# Reshaping a minibinder, side chain by side chain

The target is the probable nicotinate-nucleotide adenylyltransferase of Porphyromonas macacae.

Target sequence: MYFGSFNPLHIGHLAIANYLAVQNGIDEVWFVLSPVNPWKDLKEQLPFEFRASIINDAIKKDTRFRLCTIEAILPRPHYTVSSLRAISLMHPDTHFQLLIGGDNWAEIHKWHQYERLLAGFTVYIYPRRGYPVDTTLYGARPVYLENAPIMEISSTAIRNAVKNNIDLRHWIAGDYWEQLVTKLNNL

Starting binder: MSPEERKAEAARMRRYIAIVSEVKRKLEKGLRDPLPGITAEEQIANAEALLATYRRRLNWLEN

A model of the two together, with the target as the first chain:
């Protein structure tokens, strides 16, 4: 499972997910789309349905990828461990694992019930610039994807580019740049 | 929500209710191991909370 707001999805997300999808023991990669965070600046949050449609369009021809919108119908708060447990109850014959960046791994000890999370789910870690990964932390046995591409593309940089009339349409994996501009200008 | 969208979501809720109910039943009878990191009793409680949420949503969708 690859949790994120995907606000919007970009080619960096797809590159990391594709790298995971070709690893031994991985059958599918699920994009777990998080709903609108009520504590976040609404000016920066694209509509959930638009974010979902972008992901679906990007992955629709590749059966290795799946969109998961189950968090939108879960009770709050949406702690990662709680979402993983609920999704596992709803898909009882699927074995789920967690994909996170090196920046998340450095701070996973701050996550709700992180010890139980690490006991229940194998963690795959993709590299992030400036975040060396120590796999010996927390008494877990994560899988570090050290040869995965380091992606310097961010959703924030894309949204800022739109604000400044800078066209980054090749950072996104579909033909939705003009829709993105319209949605962001209407926030 | 369109009537078609409401019907589709209600069907989705019915499928999840059925799946989670069966998992809960197997946990109660010892026919299924819990997820690593939690007890069967904790997972049964999680299943009960999830079922309550989905049954309430189904009622809203159909009434």
């Amino acid at each position: 499972m690859y949790f994120g707001s995907f606000n919007p999805l970009h080619i960096g997300h797809l590159a990391i997910a594709n790298y995971l999808a070709v690893q031994n023991g991985i059958d599918e990669v699920w994009f777990v789309l998080s709903p609108v965070n009520p504590w976040k600046d609404l000016k920066e949050q694209l509509p959930f349905e638009f974010r979902a449609s972008i992901i679906n369009d990007a992955i629709k021809k590749d059966t290795r990828f799946r969109l998961c919108t189950i968090e939108a119908i879960l009770p709050r708060p949406h702690y990662t461990v709680s979402s993983l447990r609920a999704i596992s109850l709803m898909h009882p014959d699927t074995h789920f694992q967690l994909l996170i960046g090196g920046d998340n791994w450095a701070e996973i000890h701050k996550w709700h019930q992180y010890e139980r999370l690490l006991a229940g789910f194998t963690v795959y870690i993709y590299p992030r610039r400036g975040y060396p990964v120590d796999t010996t932390l927390y008494g877990a046995r994560p899988v570090y994807l050290e040869n995965a591409p380091i992606m310097e593309i961010s959703s924030t940089a894309i949204r800022n580019a739109v604000k400044n009339n800078i066209d980054l349409r090749h950072w996104i994996a579909g033909d939705y740049w003009e829709q993105l501009v319209t949605k962001l200008n209407n926030l | 929500m369109s009537p078609e969208e409401r019907k589709a979501e209600a069907a989705r809720m019915r499928r999840y209710i059925a799946i989670v109910s069966e998992v809960k039943r197997k946990l109660e009878k010892g026919l299924r191991d819990p997820l690593p990191g939690i007890t069967a009793e904790e997972q049964i409680a999680n299943a009960e909370a999830l079922l309550a949420t989905y049954r309430r949503r189904l009622n809203w969708l159909e009434n």

All structures and shifts in binding described here are computed predictions, not laboratory measurements.

## The helical face

Problem: Ala47, in the binder's second helix, rests against the target's Leu89. What does Ala47Val do?

Solution: Predicted affinity is far lower than for the starting design, which remains the incumbent. The model cannot place the mutant reliably. Valine's branched side chain may crowd this spot or strain the helix.

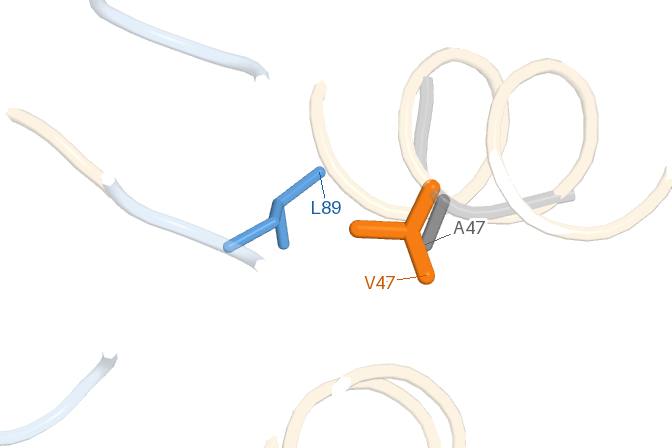
Ala47Val laid onto the incumbent's pose near target Leu89, with the old side chain gray, the new one orange and target residues blue. These views use one predicted model apiece and draw its polar contacts as dashes; the discussion ignores those that don't recur across predictions.

Problem: Arg12, in the binder's first helix, grazes the target's Thr69, Ile70 and Ile73. How does Arg12Asp fare?

Solution: It is predicted to bind much more weakly, with no dependable placement. Such light contacts do not explain the drop, though the reversed charge may contribute.

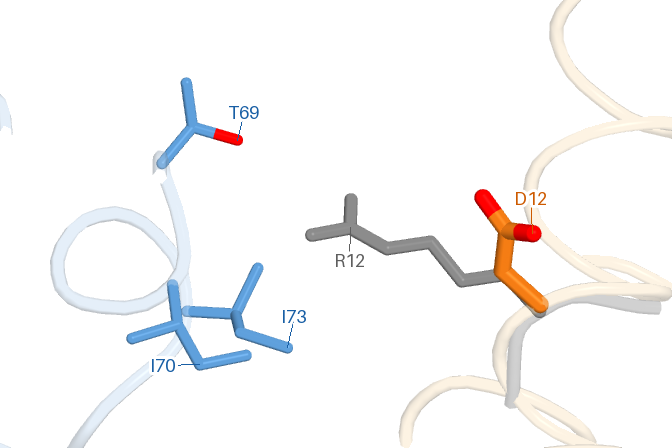
Arg12Asp beside target Thr69, Ile70 and Ile73.

Problem: The binder's Val20, also in the first helix, meets the target's Leu89 and Met90. What follows from Val20Tyr?

Solution: By the model, this mutant is far less likely to bind. Its position is uncertain, but a tyrosine ring is plausibly too large for the space valine fills.

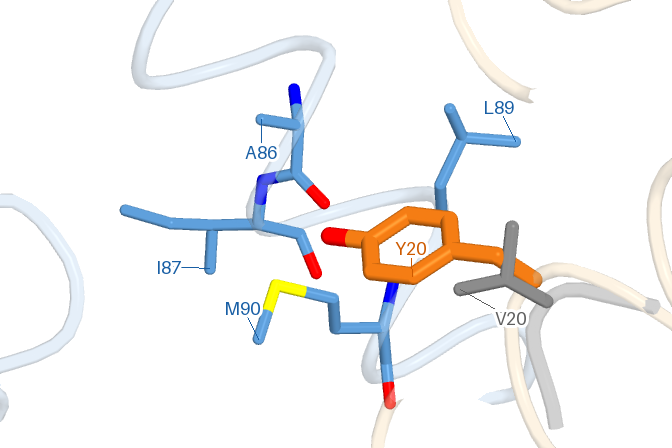
Val20Tyr overlaid on the incumbent's pose, with target Ala86, Ile87, Leu89 and Met90.

Problem: Leu50, in the binder's second helix, nestles among the target's Ala86, Leu89 and Met90. What happens with Leu50Arg?

Solution: Predicted affinity falls sharply, and no convincing complex forms. The likely cost is bringing a charge onto a nonpolar patch.

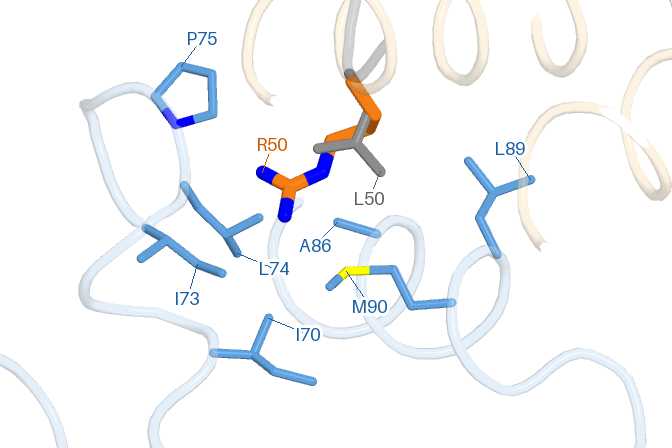
Leu50Arg set onto the incumbent's pose among target residues including Ala86, Leu89 and Met90.

## The loop and the interface margins

Problem: The binder's loop residue Arg32 lies against the target's Pro92 and hydrogen-bonds to its backbone. What is the effect of Arg32Leu?

Solution: Much weaker binding is predicted, without a trustworthy arrangement of the chains. Leucine's side chain cannot donate that hydrogen bond, which may anchor the loop.

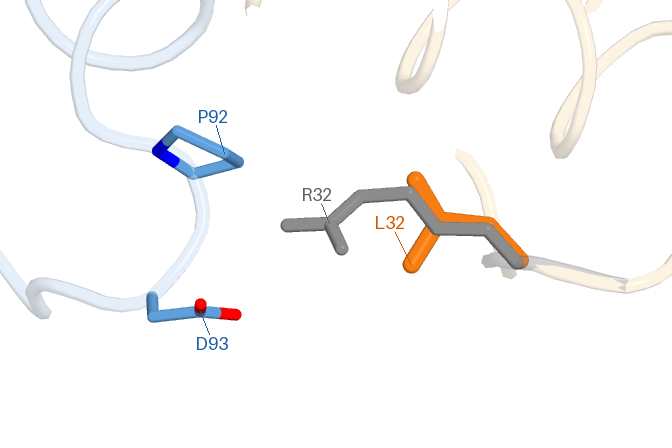
Arg32Leu superimposed on the incumbent's pose near target Pro92 and Asp93.

Problem: Pro36, in the binder's loop, skims the target's Ala119 and Gly120, while binder Leu50 contacts target Ala86, Leu89 and Met90. How does Pro36Leu/Leu50Met compare?

Solution: Its predicted affinity is far lower, and its contacts are uncertain. Altered loop shape or a poorer nonpolar fit could be responsible; this mutant cannot separate the two.

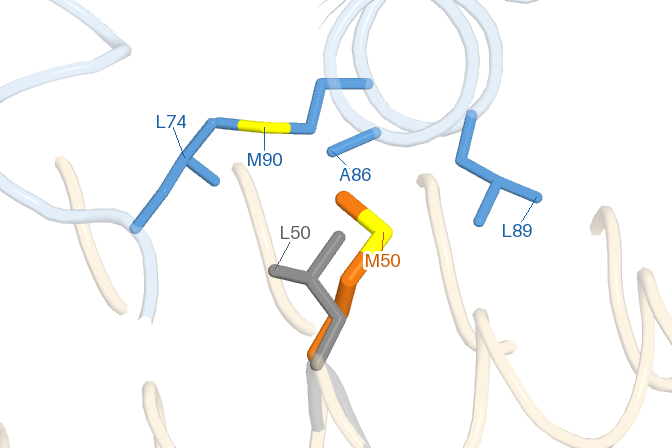
Leu50Met laid onto the incumbent's pose, with target Leu74, Ala86, Leu89 and Met90.

Problem: What does Pro36Val do alone, at that same light contact with the target's Ala119 and Gly120?

Solution: The model finds binding far less likely and offers no reliable complex. Proline restricts the backbone, so it may matter more for shaping the loop than for touching the target.

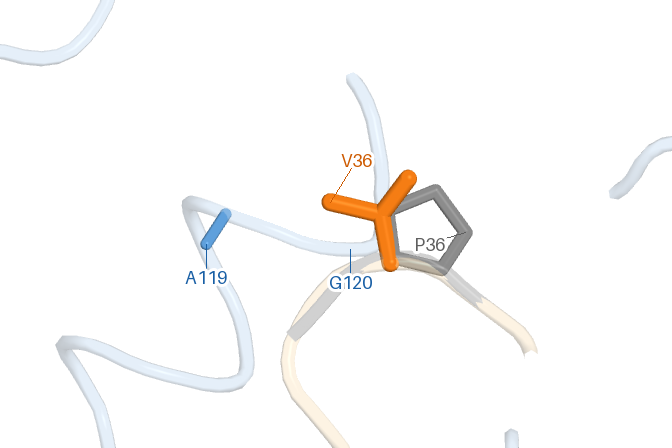
Pro36Val overlaid on the incumbent's pose beside target Ala119 and Gly120.

Problem: Pro36Ile puts a larger side chain near those two target residues. What is the result?

Solution: Predicted binding is again much weaker, with the placement unresolved. Valine and isoleucine behaving alike suggests that nonpolar bulk cannot substitute for proline's ring.

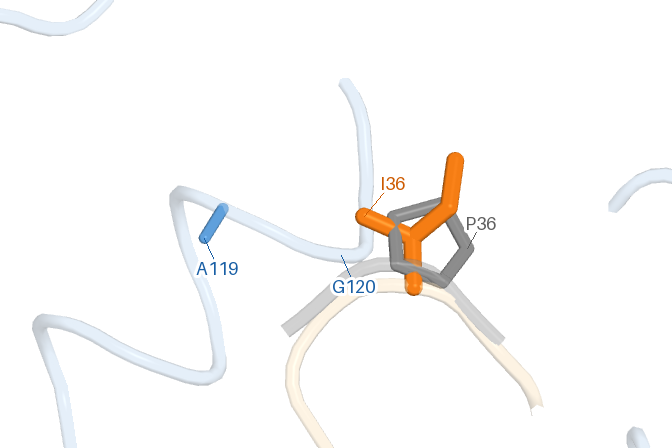
Pro36Ile beside target Ala119 and Gly120.

Problem: Arg32Met puts a long, flexible side chain in place of the binder arginine that bonds to the backbone of target Pro92. How does it fare?

Solution: Predicted affinity is far lower, and no clear binding mode emerges. Methionine, like leucine, lacks arginine's charged, hydrogen-bonding tip, which appears to be the important part.

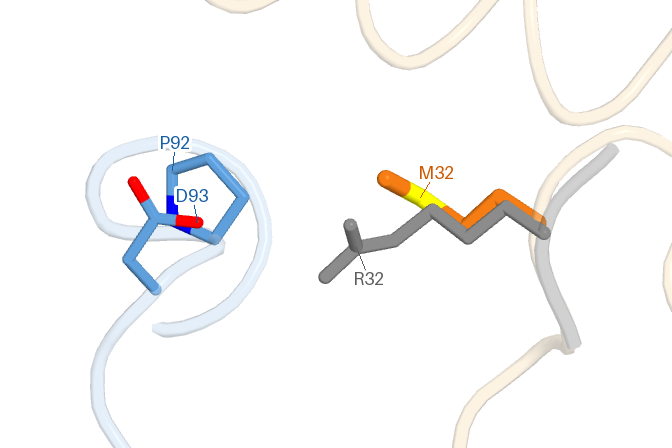
Arg32Met near target Pro92 and Asp93.

Problem: Arg57, late in the binder's second helix, only brushes the target's Ile73. What does Arg57Ile do?

Solution: The mutant is much less likely to bind, by the model, so the starting design is still the incumbent. No dependable complex results, and the faint original contact does not explain the loss.

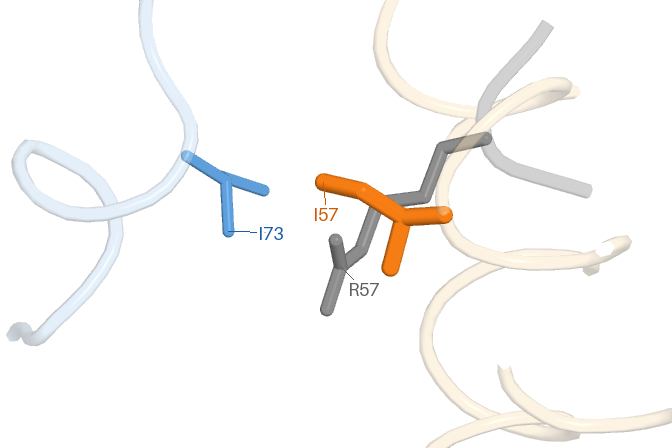
Arg57Ile next to target Ile73.

## The target's arginine patch and the binder's first helix

Problem: The binder's Glu9, in the first helix, grazes target Ile73, and its Asn46, in the second, lightly touches target Arg85 and Leu89. What comes of Glu9Asp/Asn46Asp?

Solution: Predicted affinity is higher, and this mutant becomes the incumbent. Asp9 makes no lasting contact, whereas Asp46 forms a salt bridge with target Arg85. The backbone of binder Gly37 gains a hydrogen bond to target Arg116, and binder Leu50 loses contact with target Met90. The new charge pair is a plausible cause, but neither change is tested alone.

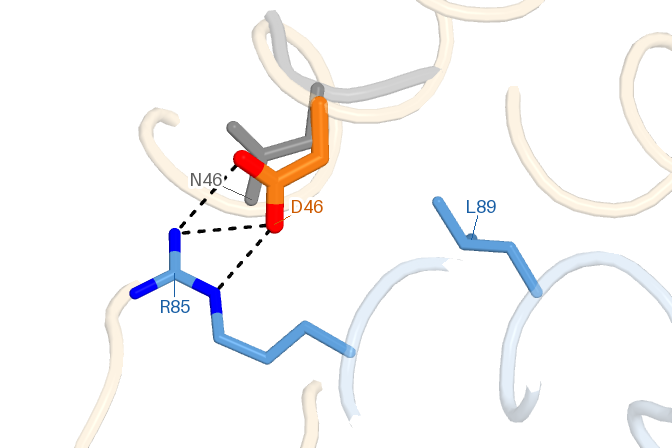
Asn46Asp with target Arg85 and Leu89.

Problem: Ile38, in the binder's loop, leans on the target's Arg85. What happens with Ile38Tyr?

Solution: It is predicted to bind more tightly and is carried forward. Tyr38 lies against both target Arg85 and Arg116 and hydrogen-bonds to the latter's backbone. Elsewhere, binder Tyr16 gains packing and a hydrogen bond with target His91, and binder Leu35 reaches target Phe121, while binder Val23, Gln43 and Ala47 leave target Leu89. Tyrosine probably suits this site by offering both a broad ring for the arginines and a polar tip.

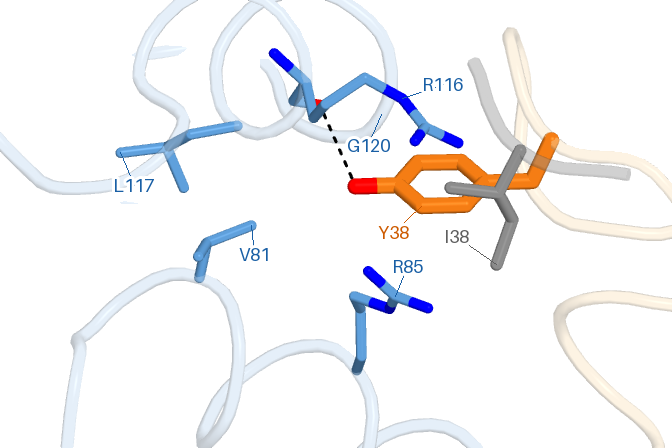
Ile38Tyr among target Val81, Arg85, Arg116, Leu117 and Gly120.

Problem: Ile19, in the binder's first helix, touches the target's Met90 and Pro92. How does Ile19Val compare?

Solution: Predicted affinity is essentially unchanged, and the incumbent keeps isoleucine. Valine reaches both target residues, so the extra carbon seems dispensable.

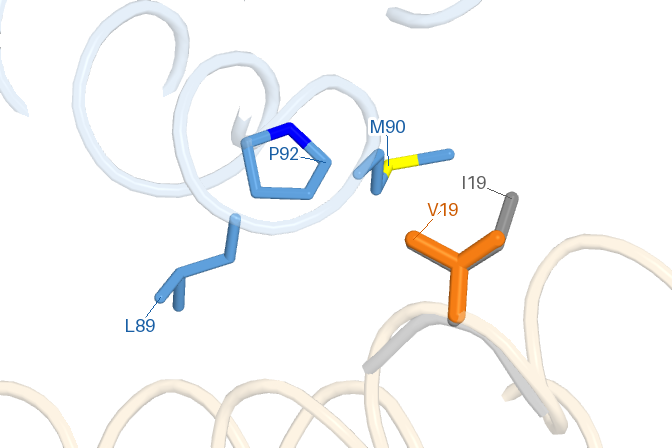
Ile19Val near target Leu89, Met90 and Pro92.

Problem: Lys26, in the binder's first helix, has no persistent partner on the target, while binder Tyr38 engages target Arg85 and Arg116. What does Lys26Arg/Tyr38Met do?

Solution: The mutant is predicted to bind more weakly, and neither change is kept. Arg26 also finds no steady partner, and Met38 retains only the contact with target Arg85. Binder Tyr16 loses target His91, although binder Val20, Gln43 and Ala47 settle against target Leu89. Losing tyrosine's hold on target Arg116 is the likelier cause, though the changes are not separated.

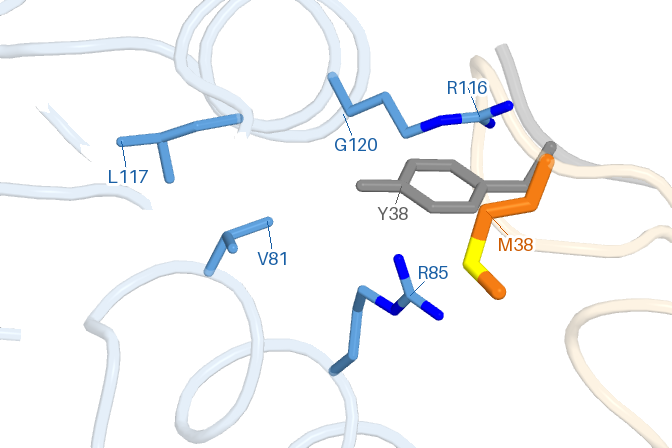
Tyr38Met among target Val81, Arg85, Arg116, Leu117 and Gly120.

## Along the second helix

Problem: The binder's Asp46 pairs with the target's Arg85. What is the effect of Asp46Gly?

Solution: Predicted affinity drops steeply, so aspartate stays. Gly46 merely brushes target Leu89, and the salt bridge disappears, as does the hydrogen bond from binder Tyr38 to target Arg116. The backbone of binder Glu42 gains a bond to target Arg85. The result suggests that the charge pair matters, although glycine may also loosen the helix.

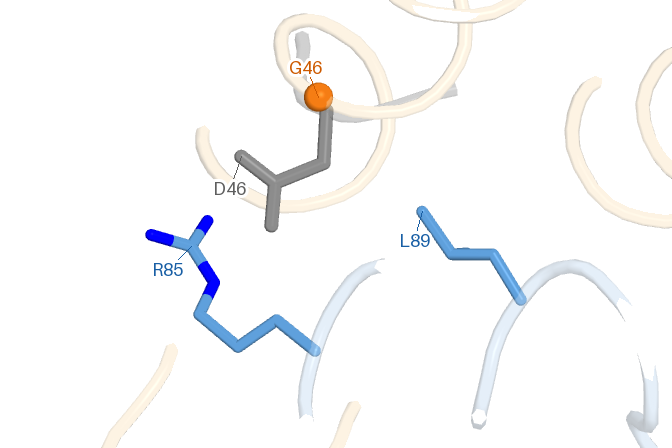
Asp46Gly with target Arg85 and Leu89.

Problem: In the incumbent, Leu50 sits by the target's Ala86, Leu89 and Met90. How does Leu50Lys fare?

Solution: The model makes it far less likely to bind, and leucine is retained. Lys50 contacts target Leu74 and Ala86, giving up target Leu89 and Met90. Contacts along the first helix shift too, with binder Tyr16 trading target His91 for target Ile70. As with arginine, a charged group seems ill suited to this nonpolar surface.

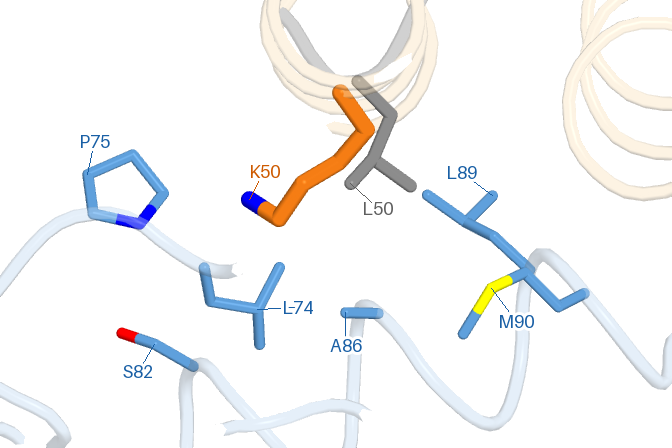
Leu50Lys among target residues including Leu74, Ala86, Leu89 and Met90.

Problem: The binder's Tyr54 presses against the target's Ile73 and Met90. What follows from Tyr54Leu?

Solution: Tighter binding is predicted, making this the incumbent. Leu54 only grazes those two residues. Binder Arg57 now rests on target Ile73, while binder Arg12 and Tyr16 lose their packing there. The contacts do not readily explain the gain; leucine may favor the helix or let its neighbours settle.

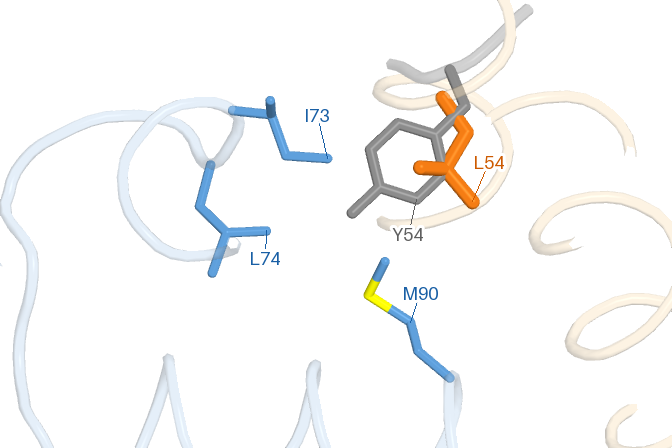
Tyr54Leu near target Ile73, Leu74 and Met90.

Problem: The binder's Glu42 forms a salt bridge with the target's Arg116. What does Glu42Met do?

Solution: Predicted affinity stays about level, and the incumbent stands. Met42 lies against the same arginine, so packing may make up for the lost charge pair.

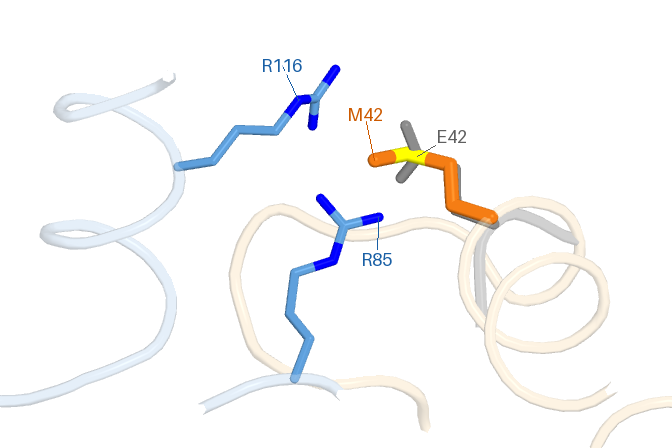
Glu42Met beside target Arg85 and Arg116.

## The whole interface

The best design overall carries Glu9Asp/Ile38Tyr/Asn46Asp/Tyr54Leu, and its predicted affinity is far higher than the starting binder's.

Final binder: MSPEERKADAARMRRYIAIVSEVKRKLEKGLRDPLPGYTAEEQIADAEALLATLRRRLNWLEN

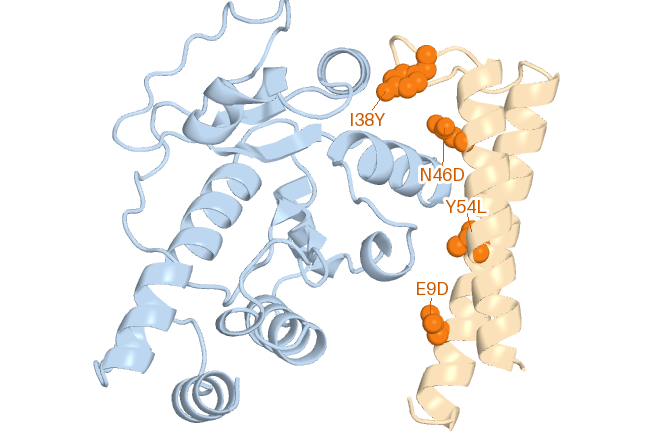
The final complex, with the target pale blue, the binder pale orange and side chains that differ from the start as orange spheres.

The predictions favor a closely fitted nonpolar centre over the target's Ala86, Leu89 and Met90, supplied by the binder's Leu50 and Val20, with either isoleucine or valine at position 19. Nearby, they prefer alanine to valine at binder position 47 and leucine to tyrosine at 54. The binder's Met13 and Arg57 cover the target's Ile73.

Around that centre, they favor specific polar partners. Binder Arg32 bonds to the backbone of target Pro92, binder Tyr38 bonds to that of target Arg116, and binder Asp46 pairs with target Arg85. Binder Tyr16 adds a hydrogen bond to target His91, though no mutant tests it directly. Binder position 42 accepts glutamate or methionine against target Arg116.

On the binder, the predictions argue against positive charge at 50, a bulky ring at 20, nonpolar replacements at 32 and glycine at 46. They also favor keeping Arg12, Pro36 and Arg57: each makes only light contact in the starting design, yet every replacement tried there sharply lowers predicted affinity.